# Editing an antibody Fv against a RiboL-PSP-HEPN domain-containing protein

Target, a RiboL-PSP-HEPN domain-containing protein from Alphaproteobacteria: MGRPELVPHLERIDILSQEMQKHIPISLKGVSDFRADLAGLLVVTIVASYESCVKETLISYSFKQSSKFSEYVGRRYDKLNSKIAVNDLCRYCNDFEPSARTKFNNNRKKRKDRINNSLGQDIEKKYQQILDWRHDFAHKALRNTTIEEAIEFHRYAKHVLFAFYDSFNSP

Starting Fv, numbered sequentially along each chain: VH: EVQLQQSGAELVRAGSSVKMSCKASGYTFIVFDMNWVKQRPGQGLEWIGYINPDSGDTKYNEKFKGKTTLTVDKSSSTAYMQLRSLTSEDSAVYFCARDWDTVSSYALGYWGQGTTLTVSS VL: DISMTQGTSSLSARLGDRVTISCRASQDVLDEFNWYQQKPDGTVSLLIYYADVLQSGVPSRFSGSGSGTDYSLTISTLEQEDIATYFCQQTLVFPLTFGGGTKLEIK

Predicted structure:
């Protein structure tokens, strides 16, 4: 399944992380405080990209219904202010139709069970941890992760966004 | 332009070891994992493992653990694979392959030309 | 391990034909699925990742589809340079695993 509306936003995470690793590699000495700050900024960017993915999902779905509806959705969901926790996504599903919520619950469970059984990774905990790191960095100036850890958590957390997208845009 | 230039064909005796190389150019070597893939004649592709050139950390397919050692030389932007205790089952083409430009996927975006290994009795 | 089965090891078609190559995973791979092309000279290239996202520079006649355990690569209008062996791959679970390949020939 292609998710073309999400690709540009996920690519921004790729580009930023690659530039950080290129210029400030893990092996470079004397820069540990700077790397900690970069990890915080990376997490801010990850969450901003996730927010854009949520908006694009809702806009893409609403456009299939009508262009006027998509314009309304674009205005209504313009500022999510990091309200993209799983419970927030469930609320957005309910705002549109009950079948989207049921699909989202099923899609999340399928991805969570499959990845947990194979890799021992809980996608929803990883997703929430990224949101918590962003919150702690932005509001408390806490630097609780590394560039490498944030990238690894993103690898699993993205499946929450795929589950959300597929709940509206399944084939 | 991303290029992966592999060392030349090897003809070696059973029981010996071989070390082949993969020289990278056109990108920042330490940013992307280097993967290795085996292709036996008339057969499909088998993933061997990868190495992170920055940290030196490796991940191996369990089937190749103990058979293979992956290393890098950062200063020359070169990845190496050593195979030990060679048997006829090790006769194959071996590819190095770099991850594609995504941190969330293990797609193999760039491939070397392959190194042919022939193990004689 | 997740096994990847390409049900057809060899396939012949005429220039201009629509060609579909199938691959089945032994378990749901959640679209963590790629297609590769190996030319007769041995050169390997990534065509498609995430089941249906075309790699940069890949002609638009190639497309990927499928979900769960069943995936397909389609060439809408077969061209001479498409003579190659095509491999599927899953990347959800280590070890990463490939299909056995489908060799495409021109009639």
């Amino acid at each position: 399944m292609g998710r073309p509306e999400l690709v540009p936003h996920l690519e921004r995470i790729d580009i930023l992380s690659q530039e950080m690793q290129k210029h400030i590699p893990i092996s470079l000495k004397g820069v540990s405080d700077f790397r900690a700050d970069l990890a915080g900024l990376l997490v801010v960017t990850i969450v901003a990209s996730y927010e854009s993915c949520v908006k694009e999902t809702l806009i893409s779905y609403s456009f299939k219904q009508s262009s006027k509806f998509s314009e309304y959705v674009g205005r209504r969901y313009d500022k999510l202010n990091s309200k993209i926790a799983v419970n927030d996504l469930c609320r957005y599903c309910n705002d549109f139709e009950p079948s989207a919520r049921t699909k989202f619950n099923n899609n999340r469970k399928k991805r969570k069970d499959r990845i947990n059984n194979s890799l021992g990774q809980d996608i929803e905990k990883k997703y929430q941890q990224i949101l918590d790191w962003r919150h702690d960095f932005a509001h408390k100036a806490l630097r609780n992760t590394t560039i490498e850890e944030a990238i690894e958590f993103h690898r699993y957390a993205k499946h929450v966004l795929f589950a959300f997208y597929d709940s509206f845009n399944s084939p | 332009e991303v290029q992966l230039q592999q060392s030349g064909a090897e003809l070696v005796r059973a029981g010996s070891s071989v070390k082949m190389s993969c020289k990278a150019s056109g990108y920042t070597f330490i940013v992307f994992d280097m993967n290795w893939v085996k292709q036996r004649p008339g057969q499909g592709l088998e993933w061997i493992g990868y190495i992170n050139p920055d940290s030196g950390d490796t991940k191996y397919n369990e089937k190749f653990k103990g058979k293979t050692t992956l290393t890098v030389d950062k200063s020359s932007s070169t990845a190496y694979m050593q195979l030990r205790s060679l048997t006829s089952e090790d006769s194959a083409v071996y590819f190095c392959a770099r991850d594609w430009d995504t941190v969330s996927s293990y797609a193999l975006g760039y491939w070397g030309q392959g190194t042919t290994l022939t193990v004689s009795s | 391990d997740i096994s990847m089965t390409q049900g057809t090891s060899s396939l012949s078609a005429r220039l201009g034909d629509r060609v579909t190559i199938s691959c089945r995973a032994s378990q749901d791979v959640l679209d963590e699925f790629n297609w590769y092309q190996q030319k007769p000279d041995g050169t390997v290239s990534l065509l498609i990742y995430y089941a249906d996202v075309l790699q940069s520079g890949v002609p638009s006649r190639f497309s990927g589809s499928g979900s769960g355990t069943d995936y397909s690569l389609t060439i809408s209008t077969l061209e001479q340079e498409d003579i190659a062996t095509y491999f599927c791959q899953q990347t959800l679970v280590f070890p990463l695993t490939f299909g056995g390949g489908t060799k495409l020939e021109i009639k």

All structures and outcomes here came from computation, and none was measured.

## Design 1: VL p.Leu30Asn

VL p.Leu30Asn came out far behind the starting design in the prediction. In CDR-L1, the leucine had nestled among target Arg111, Arg114, Ile115 and His159, whereas the asparagine variant could not be placed reliably. Isoleucine and the stems of arginines offer a greasy surface, which a polar amide probably suited poorly.

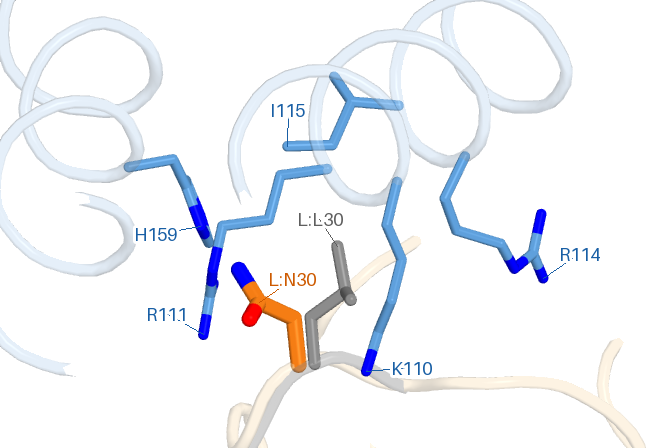
VL p.Leu30Asn overlaid on the starting pose, with the old side chain gray, the new one orange, and target residues including Arg111, Arg114, Ile115 and His159 blue. In every panel, a dashed line is a polar contact in that particular model; the description keeps to bonds found in a majority of the models.

## Design 2: VH p.Val103Tyr

With VH p.Val103Tyr, the modelled interaction got weaker. This CDR-H3 valine had touched target Asp14 and Ile151, hydrogen-bonding to Asp14 through its backbone. Tyrosine lay against target Leu10, Asp14 and His154, and its backbone bonded to Lys158 instead. Nearby, VH Asp101 lost its bond to target Gln18 and approached the like-charged Asp14, suggesting that the bulky ring had displaced the loop.

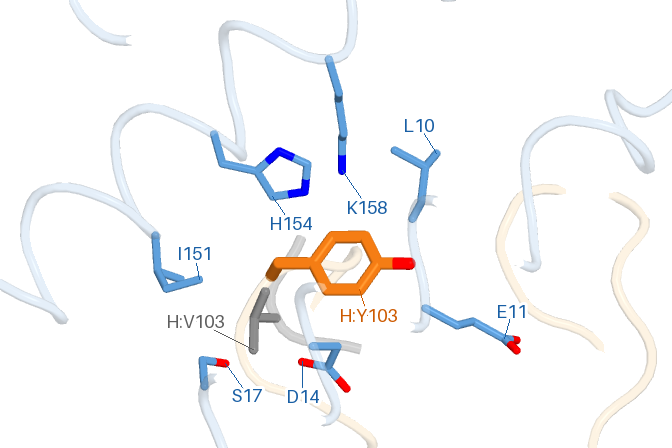
VH p.Val103Tyr with target Leu10, Asp14, Ile151, His154 and Lys158.

## Design 3: VH p.Thr102Asn

VH p.Thr102Asn was predicted to be very harmful. The CDR-H3 threonine had rested against target Asp14, and no dependable binding geometry emerged with asparagine. Threonine's branched shape may have supported the loop, but that contact alone did not explain so large a loss.

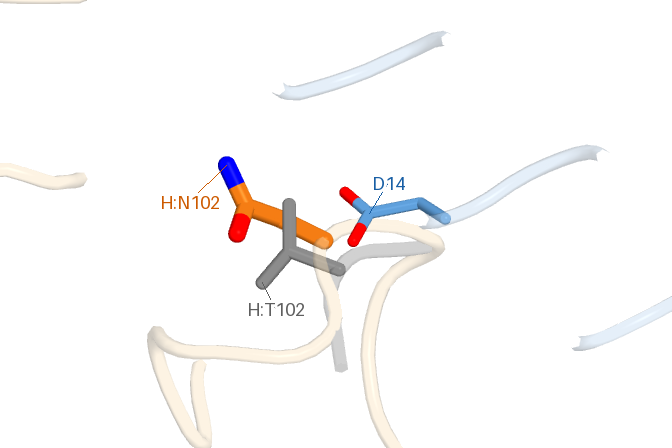
VH p.Thr102Asn beside target Asp14.

## Design 4: VL p.Leu30Arg and p.Asp31Ser

Together, VL p.Leu30Arg and p.Asp31Ser were predicted to destabilize the complex severely. The leucine had covered the patch around target Arg111 and Arg114, and the aspartate had formed a salt bridge with target Arg3. The variant's placement was uncertain. Adding a positive charge and removing a negative one plausibly clashed with this basic surface, though the edits were not separated.

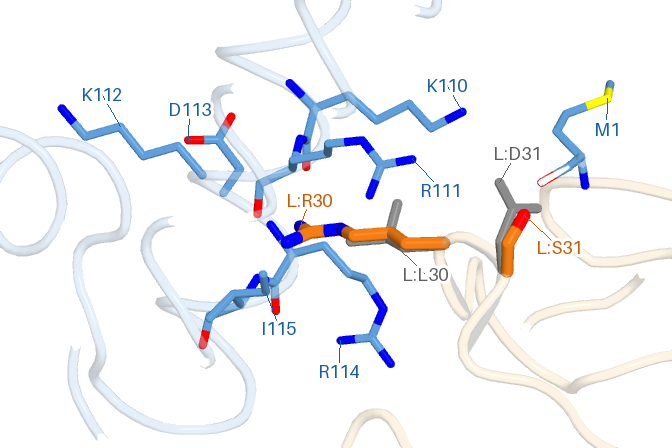
VL p.Leu30Arg and p.Asp31Ser overlaid on the starting pose, near target Met1, Lys110, Arg111, Arg114 and Ile115.

## Design 5: VL p.Asp52Tyr

VL p.Asp52Tyr came out ahead in the prediction and replaced the start as the best design so far. The CDR-L2 aspartate had touched target Met1 and hydrogen-bonded to the backbone of Gly2. Tyrosine gave up that bond and lay against both residues. A broad ring apparently served the target's N-terminus better than a small charged group.

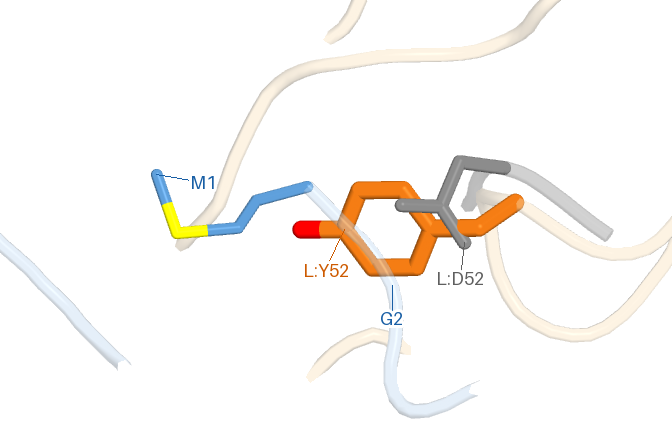
VL p.Asp52Tyr with target Met1 and Gly2.

## Design 6: VH p.Asp54Ala

Adding VH p.Asp54Ala to design 5 made the modelled interaction much weaker. In CDR-H2, the aspartate had sat against target Pro25 and Ile26, with hydrogen bonds to the Ile26 backbone and to Ser27. Alanine left the Fv without a convincing position, probably because a methyl group could not replace those bonds.

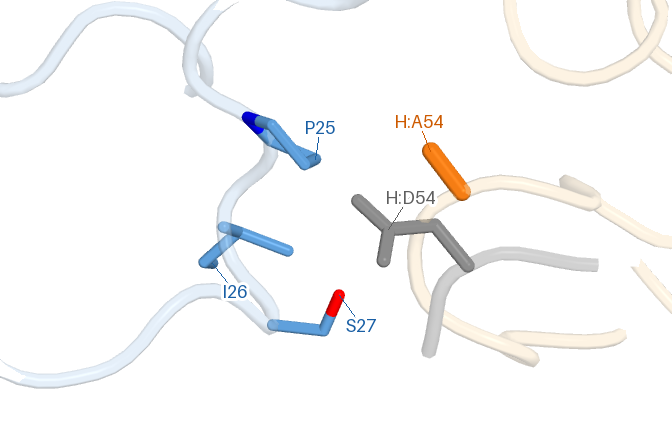
VH p.Asp54Ala next to target Pro25, Ile26 and Ser27.

## Design 7: VH p.Asp54Phe

VH p.Asp54Phe fell far behind design 5 in the prediction. Phenylalanine offered more nonpolar surface for target Pro25 and Ile26, yet it produced no trustworthy complex. With both small and large nonpolar replacements faring badly, the aspartate's hydrogen bonding looked like the important feature.

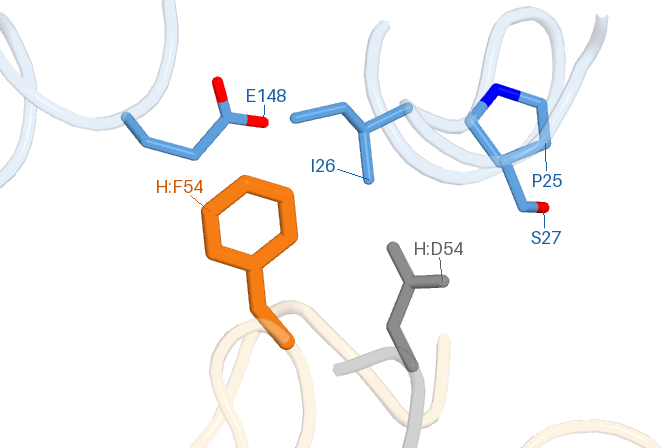
VH p.Asp54Phe with target Pro25, Ile26, Ser27 and Glu148.

## Design 8: VL p.Tyr50Arg and p.Tyr52Leu

The pairing of VL p.Tyr50Arg and p.Tyr52Leu was predicted to be strongly harmful. VL Tyr50 had only grazed target Lys158, while VL Tyr52 had covered target Met1 and Gly2. The new arrangement was too uncertain to interpret. Repulsion from the lysine or the loss of aromatic surface could have contributed, so neither edit could be blamed alone.

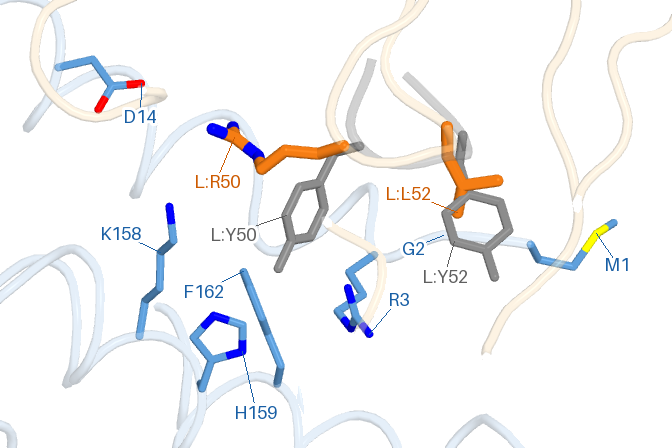
VL p.Tyr50Arg and p.Tyr52Leu among target Met1, Gly2, Arg3, Lys158 and Phe162.

## Design 9: VH p.Thr102His and VL p.Leu30Trp

Combining VH p.Thr102His with VL p.Leu30Trp was predicted to destabilize the complex greatly. The threonine had contacted target Asp14, and the leucine the patch around target Ile115. With rings at both sites, the Fv found no well-defined position. Crowding was a plausible cause, at either site or both.

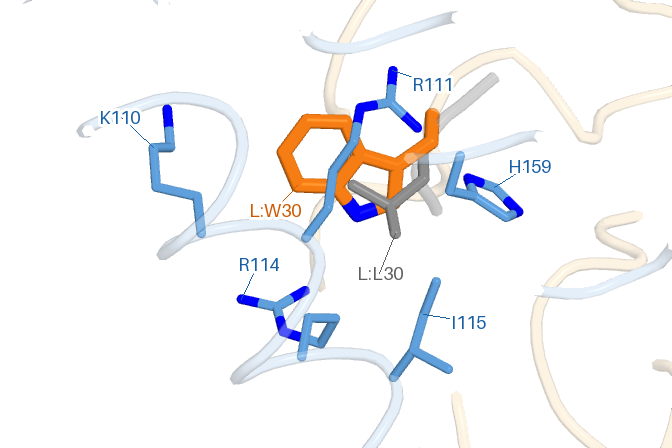
VL p.Leu30Trp with target Lys110, Arg111, Arg114, Ile115 and His159.

## Design 10: VL p.Tyr50Trp

The modelled interaction got stronger with VL p.Tyr50Trp, which was carried forward alongside VL Tyr52. Where tyrosine had just brushed target Lys158, tryptophan pressed against both Leu10 and Lys158, and VL Val53 gained contact with target Val7. The added nonpolar contact seemingly outweighed the loss of backbone hydrogen bonds from VH Val103 and Ser104 to target Asp14 and Lys158, respectively.

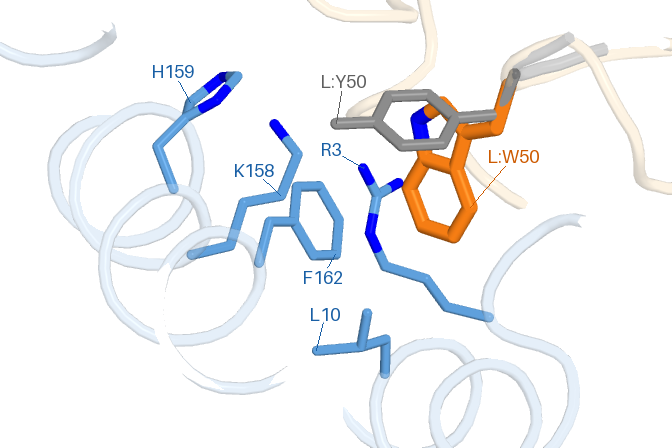
VL p.Tyr50Trp with target Arg3, Leu10, Lys158, His159 and Phe162.

## Design 11: VH p.Asp101Gly and p.Ser104Thr

VH p.Asp101Gly and p.Ser104Thr were jointly predicted to stabilize the complex relative to design 10, making this the best design so far. Glycine kept the backbone bond to target Gln18, and threonine settled against target Arg155 and Lys158, which serine had scarcely reached. VH Val103 regained its bond to target Asp14, although some contacts went, including the VL Thr91 backbone bond to target Arg155.

Threonine's extra methyl may have improved the fit, and removing an acid near target Asp14 may have eased repulsion. Neither edit was tried alone.

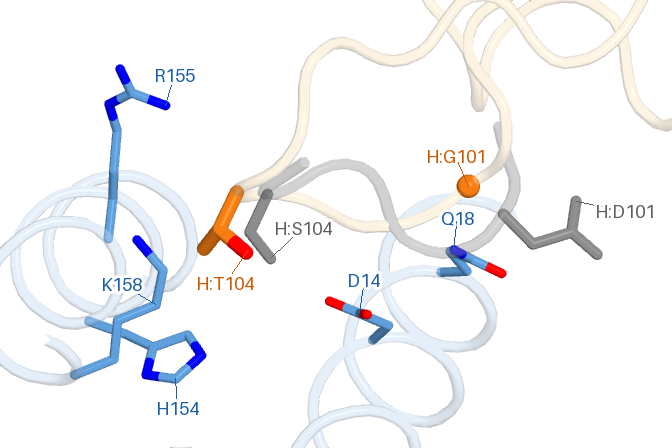
VH p.Asp101Gly and p.Ser104Thr with target Asp14, Gln18, His154, Arg155 and Lys158.

## Design 12: VL p.Asp31Ala

VL p.Asp31Ala was predicted to be harmless, about level with design 11, and was not carried forward. The salt bridge to target Arg3 disappeared, and alanine made no lasting contact. Hydrogen bonds appeared from VH Asp54 to target Gln21 and from the VL Thr91 backbone to target Arg155. Perhaps these compensated, or the bridge had contributed little.

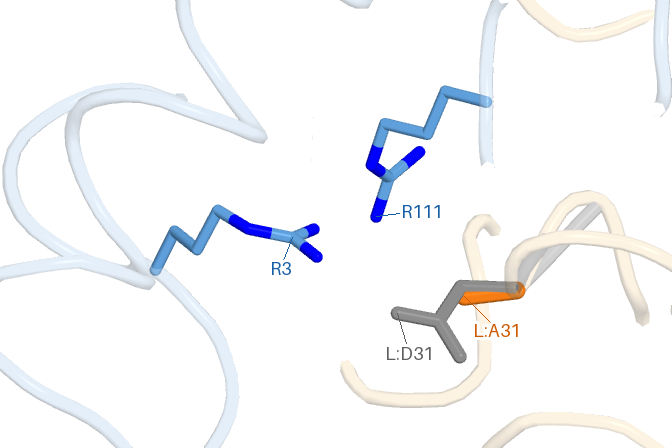
VL p.Asp31Ala near target Arg3 and Arg111.

## Design 13: VL p.Glu32Leu

In the prediction, VL p.Glu32Leu came out behind design 11. This CDR-L1 edit traded a salt bridge with target Lys158 for contact with His159. VH Tyr106 gained a hydrogen bond to target Arg155 and VL Val93 reached target Leu119, but these apparently did not make up for the lost charge pair.

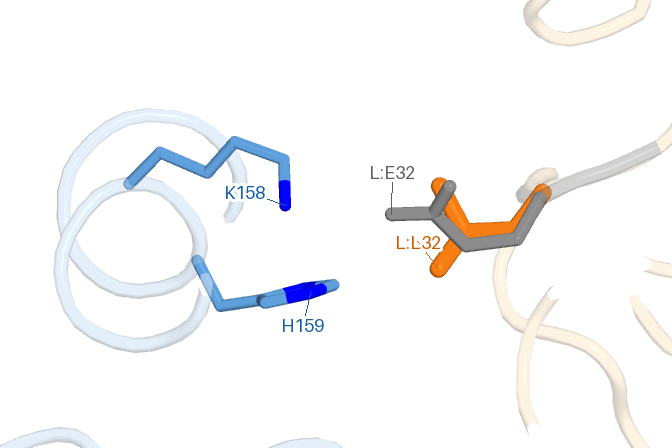
VL p.Glu32Leu beside target Lys158 and His159.

## Design 14: VH p.Thr28Gln

VH p.Thr28Gln was predicted to be harmful. Both the old and new CDR-H1 side chains leaned on target Lys22, so the local contacts did not explain the result. Farther away, VH Thr104 lost touch with target Lys158, and VL Trp50 exchanged a contact with target Val7 for one with that lysine.

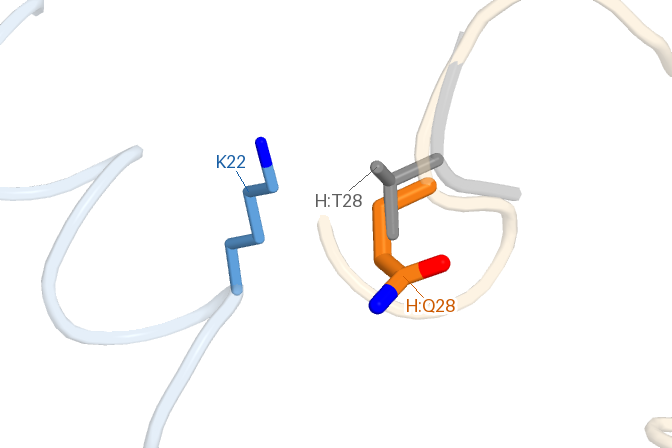
VH p.Thr28Gln beside target Lys22.

## Design 15: VH p.Ile30Pro and VL p.Asp28Arg

With VH p.Ile30Pro and VL p.Asp28Arg, the modelled interaction got far weaker. Proline lost the isoleucine's contact with target Pro25. Arginine kept the backbone bond to target Arg114 but replaced a salt bridge to target Lys110 with contact between like-charged residues. Either change could have been costly, and their shares remained unknown.

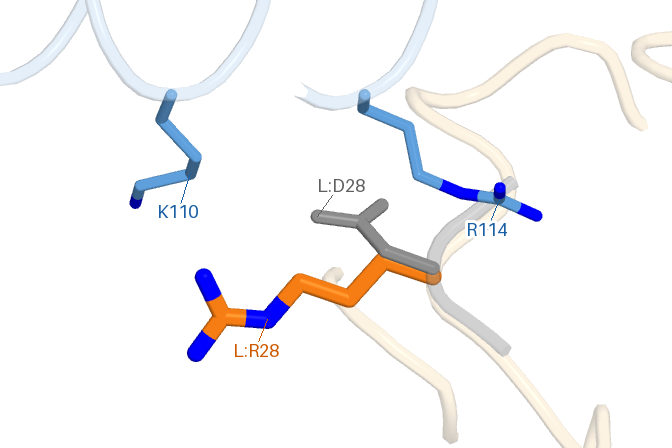
VL p.Asp28Arg with target Lys110 and Arg114.

## Design 16: VL p.Leu92Glu

VL p.Leu92Glu was predicted to destabilize the complex substantially. The CDR-L3 leucine had lain along target Arg114, its backbone bonded to target Arg155. Glutamate hydrogen-bonded to target Ser118 instead and formed no salt bridge with either arginine. Contacts also shifted in CDR-H3, where VH Gly101 and Val103 lost their backbone bonds to the target. Despite the nearby positive charges, nonpolar contact seemed to matter more here.

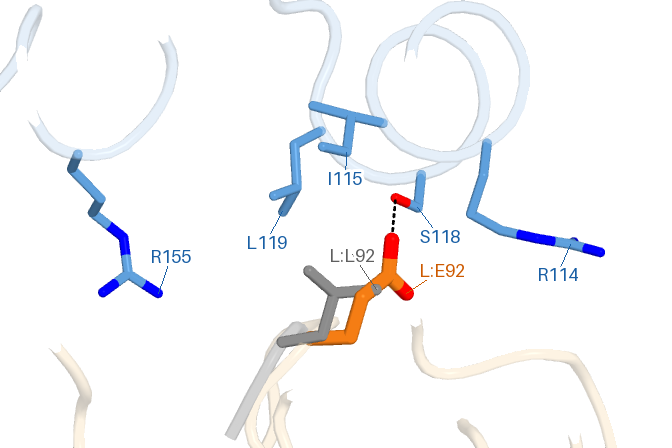
VL p.Leu92Glu with target Arg114, Ile115, Ser118, Leu119 and Arg155.

## VH p.Asp101Gly and p.Ser104Thr with VL p.Tyr50Trp and p.Asp52Tyr

Design 11, carrying these four edits, was the best overall. It came out far ahead of the start in the prediction, with a confidently modelled interface.

Final sequence: VH: EVQLQQSGAELVRAGSSVKMSCKASGYTFIVFDMNWVKQRPGQGLEWIGYINPDSGDTKYNEKFKGKTTLTVDKSSSTAYMQLRSLTSEDSAVYFCARDWGTVTSYALGYWGQGTTLTVSS VL: DISMTQGTSSLSARLGDRVTISCRASQDVLDEFNWYQQKPDGTVSLLIYWAYVLQSGVPSRFSGSGSGTDYSLTISTLEQEDIATYFCQQTLVFPLTFGGGTKLEIK

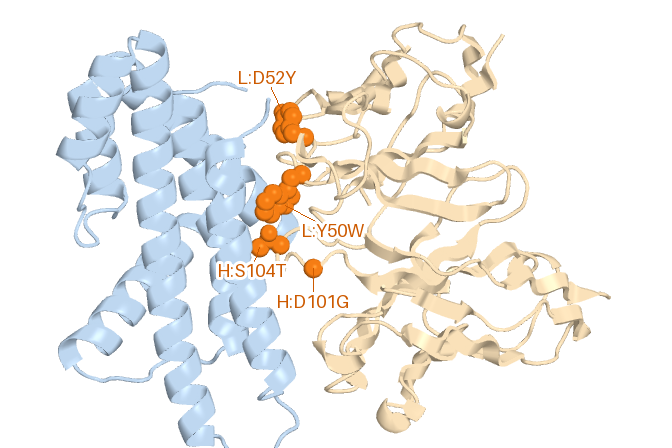
The whole final complex, with the target pale blue, the Fv pale orange and the side chains that differ from the start as orange spheres.

For this target, the predictions favored large aromatic side chains in CDR-L2. In the final model, VL Trp50 covered target Val7 and Leu10, and VL Tyr52 covered target Met1 and Gly2. In CDR-H3 they favored compact residues, with VH Gly101, Thr102, Val103 and Thr104 fitting along target Asp14, Gln18, Ile151, Arg155 and Lys158, although VH Gly101 and Thr104 were supported only as a pair.

They also favored leucine at VL positions 30 and 92, both against target Arg114, and acids with specific partners: VH Asp54 at target Ile26 and Ser27, VL Glu32 at target Lys158 and, less certainly, VL Asp28 at target Lys110. The VL Asp31 salt bridge appeared dispensable, while threonine was preferred to glutamine at VH position 28.

The changes to avoid, according to the predictions, were polar replacements for those leucines, nonpolar replacements for VH Asp54 or VL Glu32, and larger side chains at VH positions 102 and 103. New arginines facing the target's basic patches also looked risky, though that evidence came only from paired edits.